The target is cytidine deaminase from Pseudomonadota, possibly a single domain of it.

Target sequence: MSHELFEAAREAMARAYAPYSKFPVGAAIRADDGSVYVGANIENISFPQGWCAEPTAIGAMIMGGGSRIEEIAVIAEKLPLCTPCGGCRQKIAEFASADTRIYLCDDQGVQKTVTMAELLPYAFETDVIG

Starting minibinder sequence: GRREYYFRNPLYWAESMAQFIVRMFGEPGEPRIEEGENEATVIFEAEPFGENYEAMAEIVENMAESLRERVPDLEVDIERDEDGNIYIRIVR

Backbone model:
């Protein structure tokens, strides 16, 4: 299962638009509908206006009819360990549960598996305020 | 786009590079920015990046080169110190 997401994320990474950093990133979501949705980073010359791979994959999931992230793989071939940034962690958390698995990949495979709770430990405490 | 060539403020570009690096790597550290009259320097300290240092260094070098190509009115200099900290100096 994690291997299938790794391969999908790697294929997506090959389609990234990363001319400024030259560091492509890919992501693959297994959603609640059983489908896999993919994304890759899309950079911009106004550097902060670029798109990360994870939100791109989330957009594909929503357009495809998925509503929840069951698992997500993230890969950056040229990084020793690719972790989502704080903004992307929050974007994933919106569609995840505390036990959602996040596979952190390099070009050889899954190097580390974390849960959403481990990645953003306080996110799920605020869900009950309302 | 081509409108971005009108934005000649070195501080804008230093902040843009800093924001990109923070987004890509999350936190190991927030880059420091030093502002001068017609220049700004963004400083990427090596220690917080750990294993990601060489990737960060390559990325900021690629971004600086892209900035030189896309905004030729700016001078962009890259220096490393003895501790490996990277200084990107942007001058109008």

All structures and effects on binding described here are computed by a predictive model, not measured.

Round 1 makes two substitutions in the binder, R2P and R70H. R2, in a loop, has no consistent contact with the target, while R70, in helix 2, hydrogen bonds to target Y20 and rests against target I45. The variant is predicted to bind better and becomes the current lead. H70 keeps the I45 contact without the hydrogen bond, and P2 makes no consistent contact. The hydrogen bond appears dispensable, but the contacts do not explain the gain or show which substitution provides it.

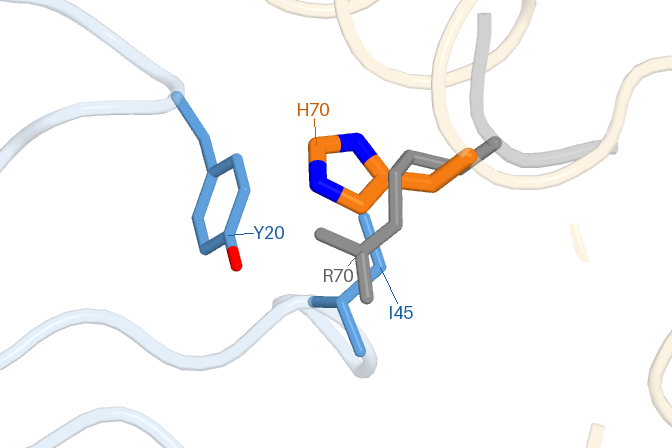
R70H near target Y20 and I45, with the old side chain in gray, the new one in orange and target residues in blue. Each close-up shows one of several predicted models, with close polar atoms joined by dashes; the text follows the consensus of the predictions, so the two can differ.

Round 2 tests F20H in helix 1, where the phenylalanine lies against target S21 and F47. Computed binding goes down sharply, and the lead is unchanged. H20 still touches F47 but no longer S21, and binder S66 gains a hydrogen bond to the backbone of target Y20. The smaller, more polar ring probably fills this site less well and costs more to remove from water.

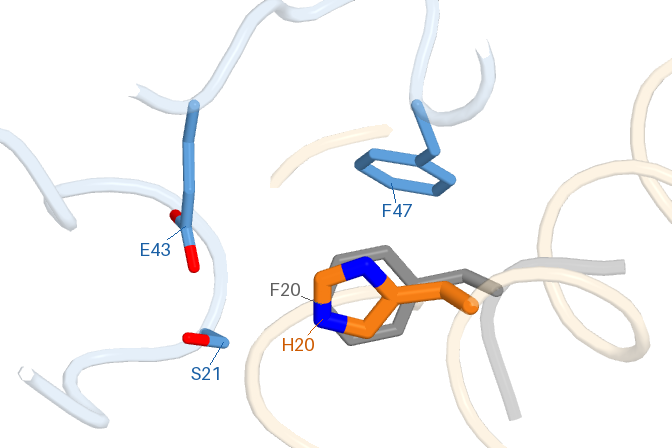
F20H with target S21, E43 and F47.

Round 3 combines F20D with E51D. Binder F20 contacts target S21 and F47, whereas E51, in a loop, only grazes target P80. The pair comes out far behind in the prediction and is dropped. The model cannot place this binder with confidence, so no new contacts can be assigned. Burying a carboxylate against an aromatic ring and near target E43 is a plausible cause, although E51D may contribute.

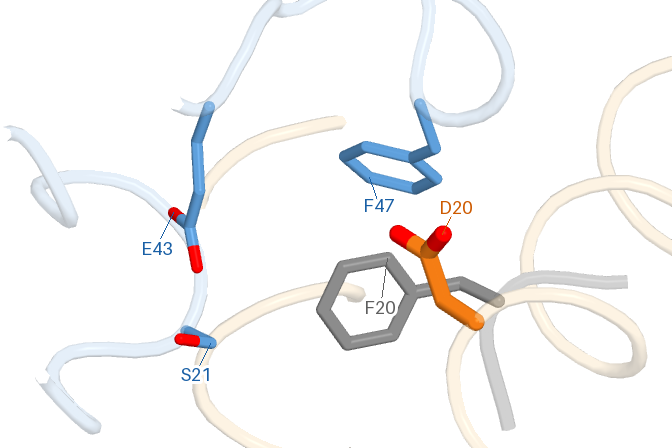
F20D with target S21, E43 and F47.

Round 4 introduces M63L in helix 2. The methionine touches target F47, and its backbone hydrogen bonds to that of target Y20. The modelled interaction gets stronger, making this the current lead. L63 lacks the backbone bond but fits against target Y20, S21 and F47. Binder S66 also gains a hydrogen bond to the Y20 backbone, and binder H70 comes into contact with the same tyrosine. A branched, less flexible hydrophobic side chain seems to fill the space between the target's aromatic residues more snugly.

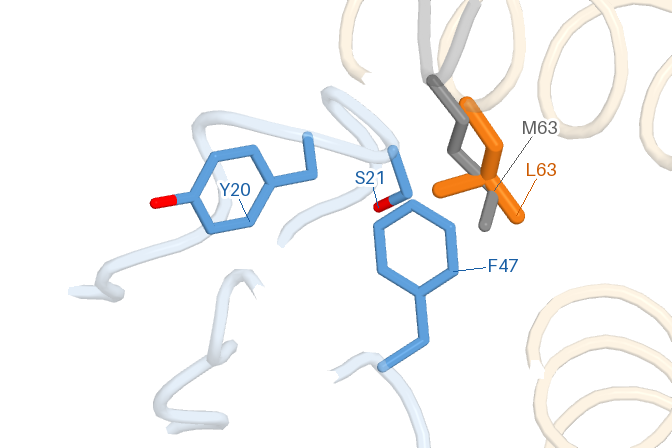
M63L with target Y20, S21 and F47.

Round 5 pairs R23Y with E58K. From helix 1, R23 hydrogen bonds to the backbone of target P48 and G50 and touches target C52. From helix 2, E58 lies on target F23 and forms a salt bridge with target K78. This variant is predicted to bind much worse and is discarded. Y23 contacts only target C85, and K58 keeps F23 but loses the salt bridge. Tyrosine cannot reproduce arginine's array of hydrogen bond donors, and lysine brings a positive charge toward K78, so either could account for the decline.

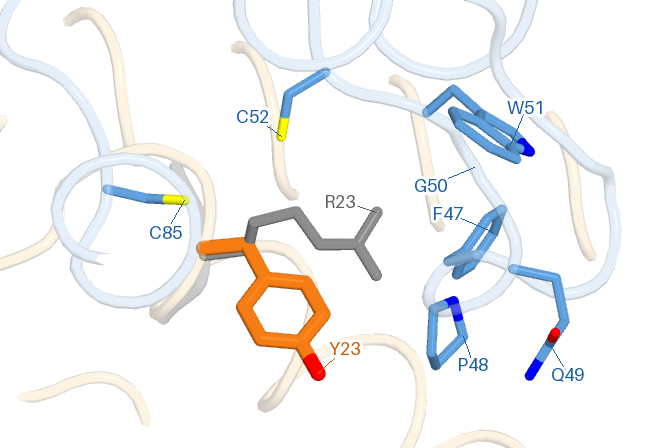
R23Y with target F47, P48, G50, C52 and C85.

Round 6 makes F20L and G29A. In the current lead, F20 touches target S21, E43 and F47, and the loop residue G29 has no lasting target contact. Together the substitutions are predicted to be harmful, and neither is kept. L20 reaches only F47, A29 stays out of the interface, and binder I59 loses its contact with S21. Leucine may be too small to span the site, though an effect of G29A on the loop cannot be excluded.

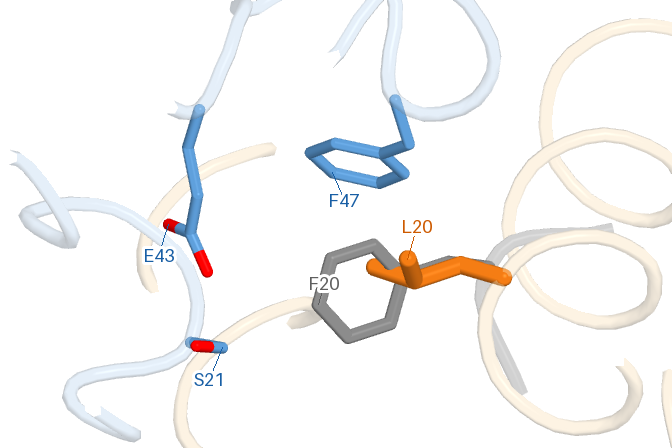
F20L with target S21, E43 and F47.

Round 7 applies F20I alone, again replacing the ring that contacts target S21, E43 and F47. The modelled interaction gets weaker, so the lead stands. Like leucine, isoleucine retains only F47. Hydrophobicity alone appears insufficient, and the variants at this position together point to a need for a broad, flat, nonpolar side chain.

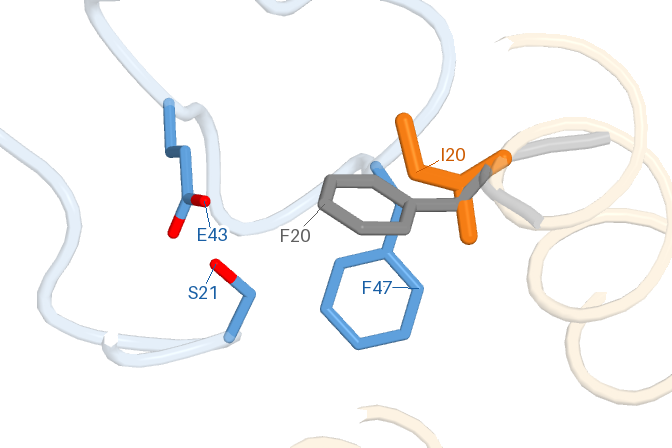
F20I with target S21, E43 and F47.

Round 8 joins W13L in helix 1 with S66Y in helix 2. W13 rests on target I45 and F47, while S66 touches target Y20 and hydrogen bonds to its backbone. Computed binding goes down, and the pair is set aside. L13 has no stable target contact. Y66 lies against Y20 and I45 without the hydrogen bond, and binder H70 loses both of those neighbors. The tyrosine may crowd out H70, but its effect cannot be separated from that of losing the tryptophan.

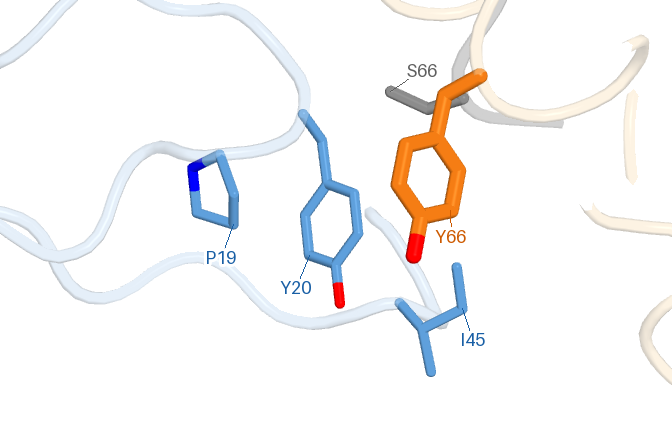
S66Y with target P19, Y20 and I45.

Round 9 tests E51L, at the loop position that just brushes target P80. The variant comes out behind in the prediction and is not retained. L51 has no consistent contact, but the interface shifts elsewhere. Binder M24 reaches target L79, and binder G26 and L63 gain backbone hydrogen bonds to target R89 and Y20, respectively. Meanwhile, binder W13 leaves target I45, S66 loses its bond to Y20, and H70 loses contact with Y20. These mixed changes offer no clear explanation.

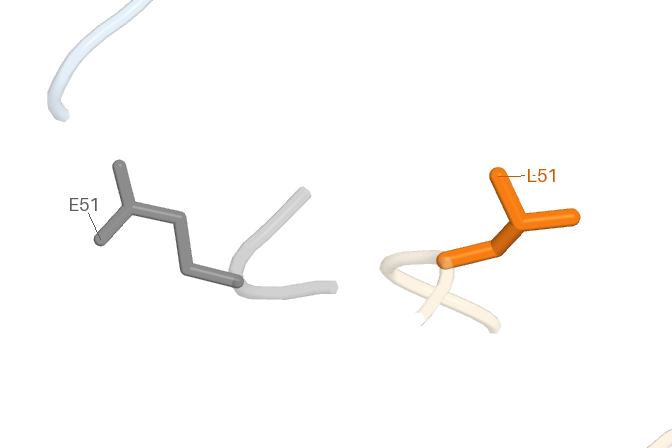
E51L, with the old binder laid onto the new pose and no target residue close enough to be drawn.

Round 10 combines M24F with S66A. M24, in helix 1, makes only marginal contact with target F23, L79 and T83, and S66 touches target Y20 and hydrogen bonds to its backbone. The design is predicted to bind better and takes over as the current lead. F24 settles against target F23, V25 and L79. A66 keeps the Y20 contact without the hydrogen bond, and binder H70 no longer touches Y20. Filling a loosely occupied hydrophobic patch with a ring is an attractive explanation, but neither substitution is tested alone.

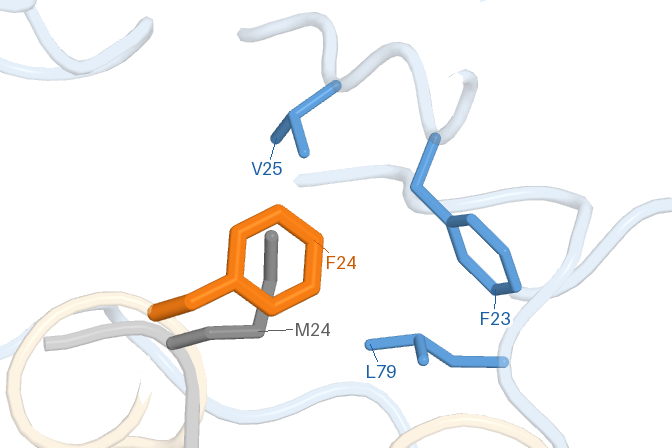
M24F with target F23, V25 and L79.

Round 11 introduces A55R in helix 2, where the alanine's methyl group sits against target F23. The modelled interaction gets much weaker, and alanine stays. R55 touches F23 and also target K78, bringing two positive charges close together. Binder F24, E58 and I59 lose their contacts with target L79, F23 and S21, respectively. Charge repulsion and added bulk probably combine to unsettle the surrounding packing.

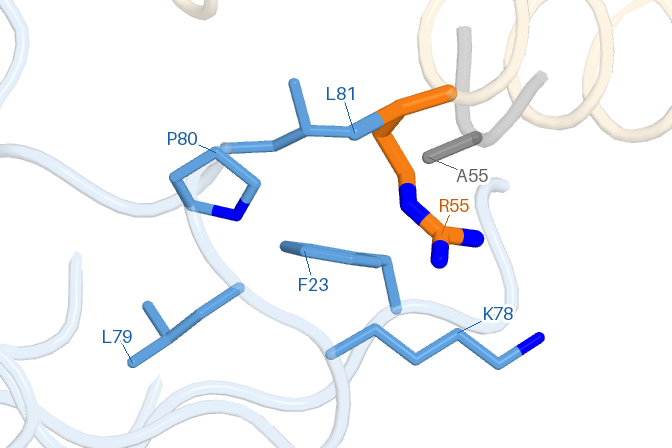
A55R with target F23, K78, L79, P80 and L81.

Round 12 shortens a loop side chain with E27D. The glutamate lies against target G86. Computed binding is essentially unchanged, and the lead remains in place. D27 forms a salt bridge with target R89, whose side chain also gains a hydrogen bond to the binder G26 backbone. Binder R23 gains target C85 and L67 gains target F47, but binder W13 loses F47 and H70 loses target I45. The gains and losses may offset each other, and a salt bridge from a flexible loop may be worth little.

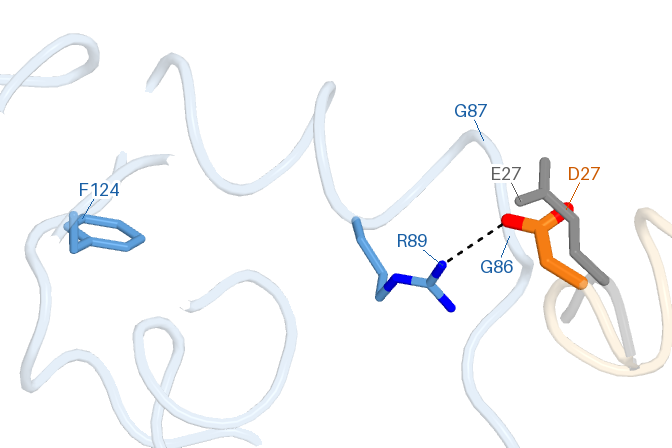
E27D with target G86, G87, R89 and F124.

Round 13 makes R23K and L63R. R23 now hydrogen bonds to the backbone of target F47, P48 and G50, touches target C52 and G86, and shares a backbone hydrogen bond with G86. L63 contacts target Y20, S21 and F47. The variant falls far behind in the prediction and is dropped. K23 only skims target G50, C52, C85 and G86. R63 keeps Y20 and F47, adding a backbone bond to Y20 and a salt bridge with target E43, while binder W13 loses F47 and F20 loses E43. Lysine seems unable to replace arginine's hydrogen bonds, and a charge at position 63 may be costly to bury even when paired. Either could dominate.

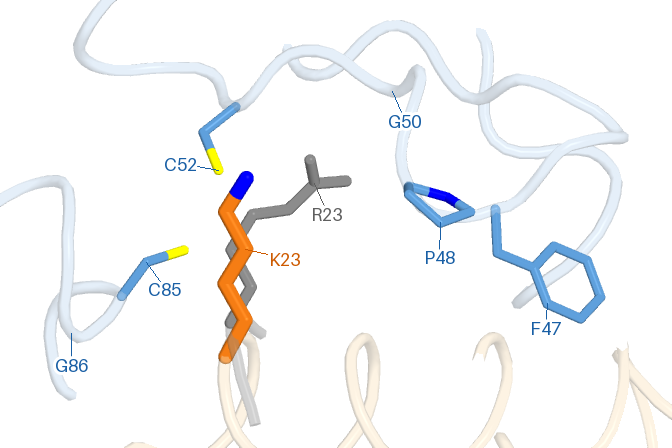
R23K with target F47, P48, G50, C52, C85 and G86.

Round 14 enlarges the ring that lies on target F23, V25 and L79 with F24W. The substitution is predicted to be harmful and is not adopted. W24 touches the same residues, and binder H70 regains target Y20, so the contacts do not account for the result. The indole may simply be too large for a comfortable fit.

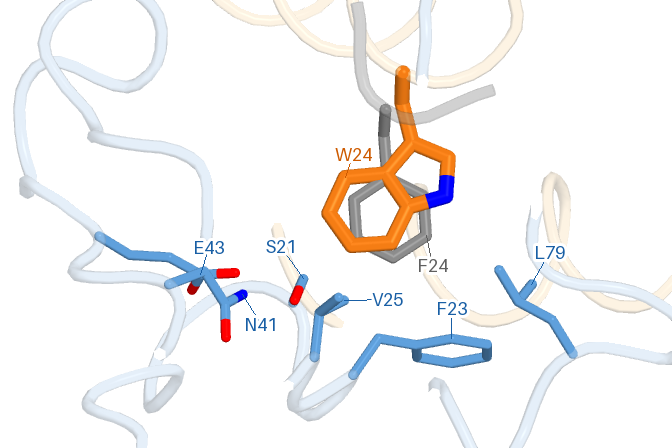
F24W with target F23, V25, L79 and their neighbors.

Round 15 pairs S16N with L63R. S16, in helix 1, sits against target F47 and P48, and L63 against target Y20, S21 and F47. Computed binding drops steeply, leaving the lead as it is. N16 touches F47 and hydrogen bonds to its backbone but loses P48. R63 has only a backbone bond to Y20. Binder W13 loses F47, and binder R23 loses its bonds to target F47 and G50. Both variants containing L63R fare poorly, consistent with a hydrophobic preference there, although asparagine may also compete with R23 for the F47 backbone.

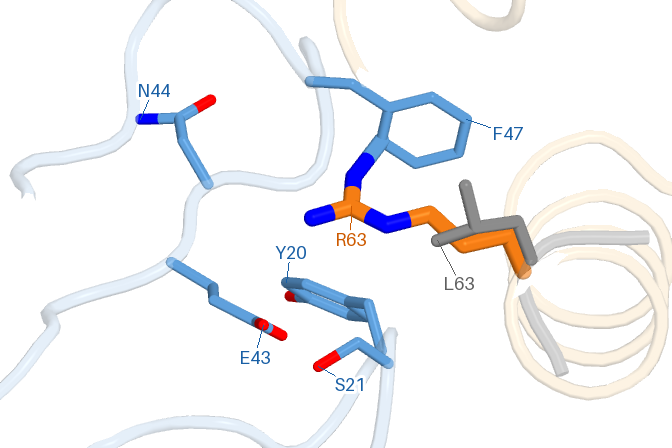
L63R with target Y20, S21, E43, N44 and F47.

Round 16 tests Q19E and V71M. Q19, in helix 1, rests on target P48, and the loop residue V71 makes no regular contact. The pair is predicted to be harmless but brings no advantage, and is not carried forward. E19 keeps P48 and M71 remains off the target, while binder R23 loses its bond to target F47 and its contact with target C52. Glutamate probably preserves the packing because its shape closely matches that of glutamine.

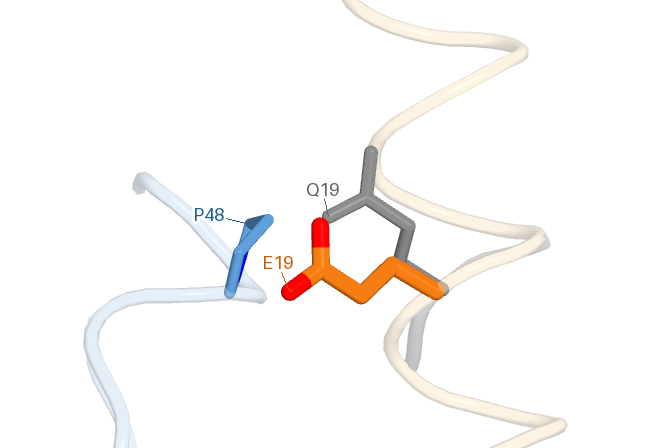
Q19E with target P48.

Round 17 combines M17F in helix 1 with N62Q in helix 2. M17 touches target F47, while N62 lies against target S21 and K22 and hydrogen bonds to the S21 backbone. The variant comes out about level in the prediction, so the lead is retained. F17 keeps F47, and Q62 keeps its neighbors but loses the hydrogen bond. Both positions may tolerate some variation, unless opposing effects cancel.

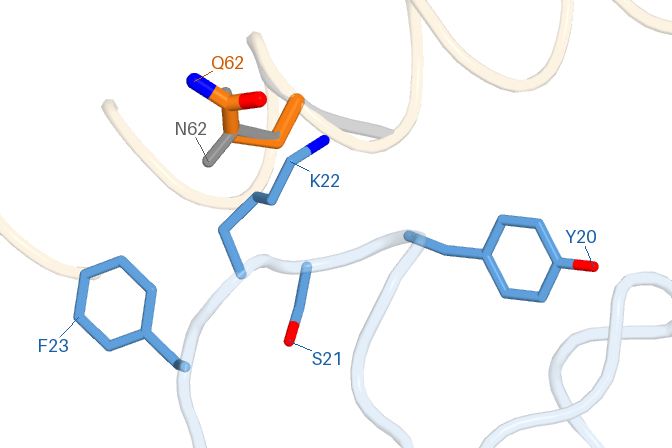
N62Q with target Y20, S21, K22 and F23.

Round 18 alters adjacent loop residues with G26Y and E27I. G26 is in faint contact with target T83, P84, C85 and G86, and E27 lies against G86. The design is predicted to bind worse and is set aside. Y26 contacts target C85, G86 and R89, whereas I27 has no steady partner. Binder F24 gains target C52 and H70 gains target Y20, but binder F20 loses target E43 and R23 loses its bonds to target F47 and G50. Added bulk or lost glycine flexibility may disturb R23, though the two substitutions cannot be separated.

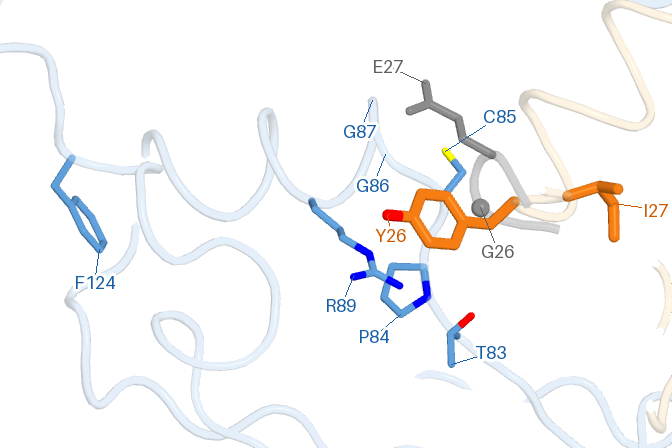
G26Y and E27I with target T83, P84, C85, G86 and R89.

The best design is the lead from round 10, carrying R2P, M24F, M63L, S66A and R70H. It is predicted to bind far better than the starting design, with a confidently modelled interface in which binder P2 also touches target I45.

Final sequence: GPREYYFRNPLYWAESMAQFIVRFFGEPGEPRIEEGENEATVIFEAEPFGENYEAMAEIVENLAEALREHVPDLEVDIERDEDGNIYIRIVR

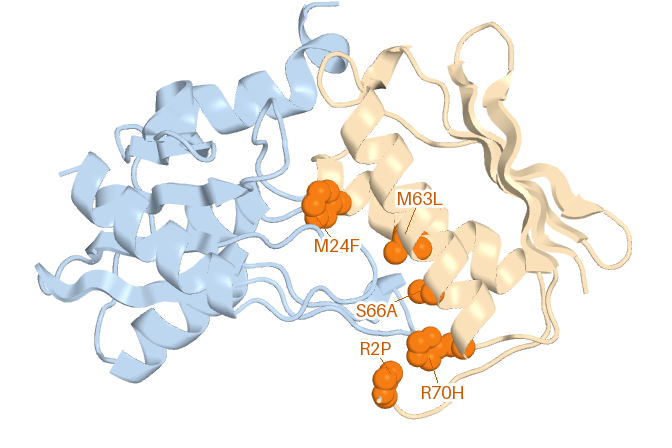
The whole final complex, with the target in pale blue, the binder in pale orange and side chains that differ from the start as orange spheres.

For this target, the predictions favor a closely fitted hydrophobic interface. Around target Y20, S21 and F47, they favor phenylalanine at binder position 20 and leucine at 63. On the patch formed by target F23, V25 and L79, they favor phenylalanine over tryptophan at binder position 24, with a small residue at 55 beside F23. The favored polar features, supported only by paired substitutions, are arginine at binder position 23, hydrogen bonding to the target backbone from F47 to G50, and glutamate at 58, facing target K78. The hydrogen bonds from binder positions 62, 66 and 70 appear dispensable, and positions 17 and 19 seem tolerant of related side chains.

The predictions argue against polar or aliphatic replacements for binder F20 and against positive charge near target K78. More tentatively, they disfavor a charge at binder position 63, bulky residues at 26 or 66, and removal of binder W13. An added salt bridge or hydrogen bond is not enough to raise predicted binding when existing packing is lost.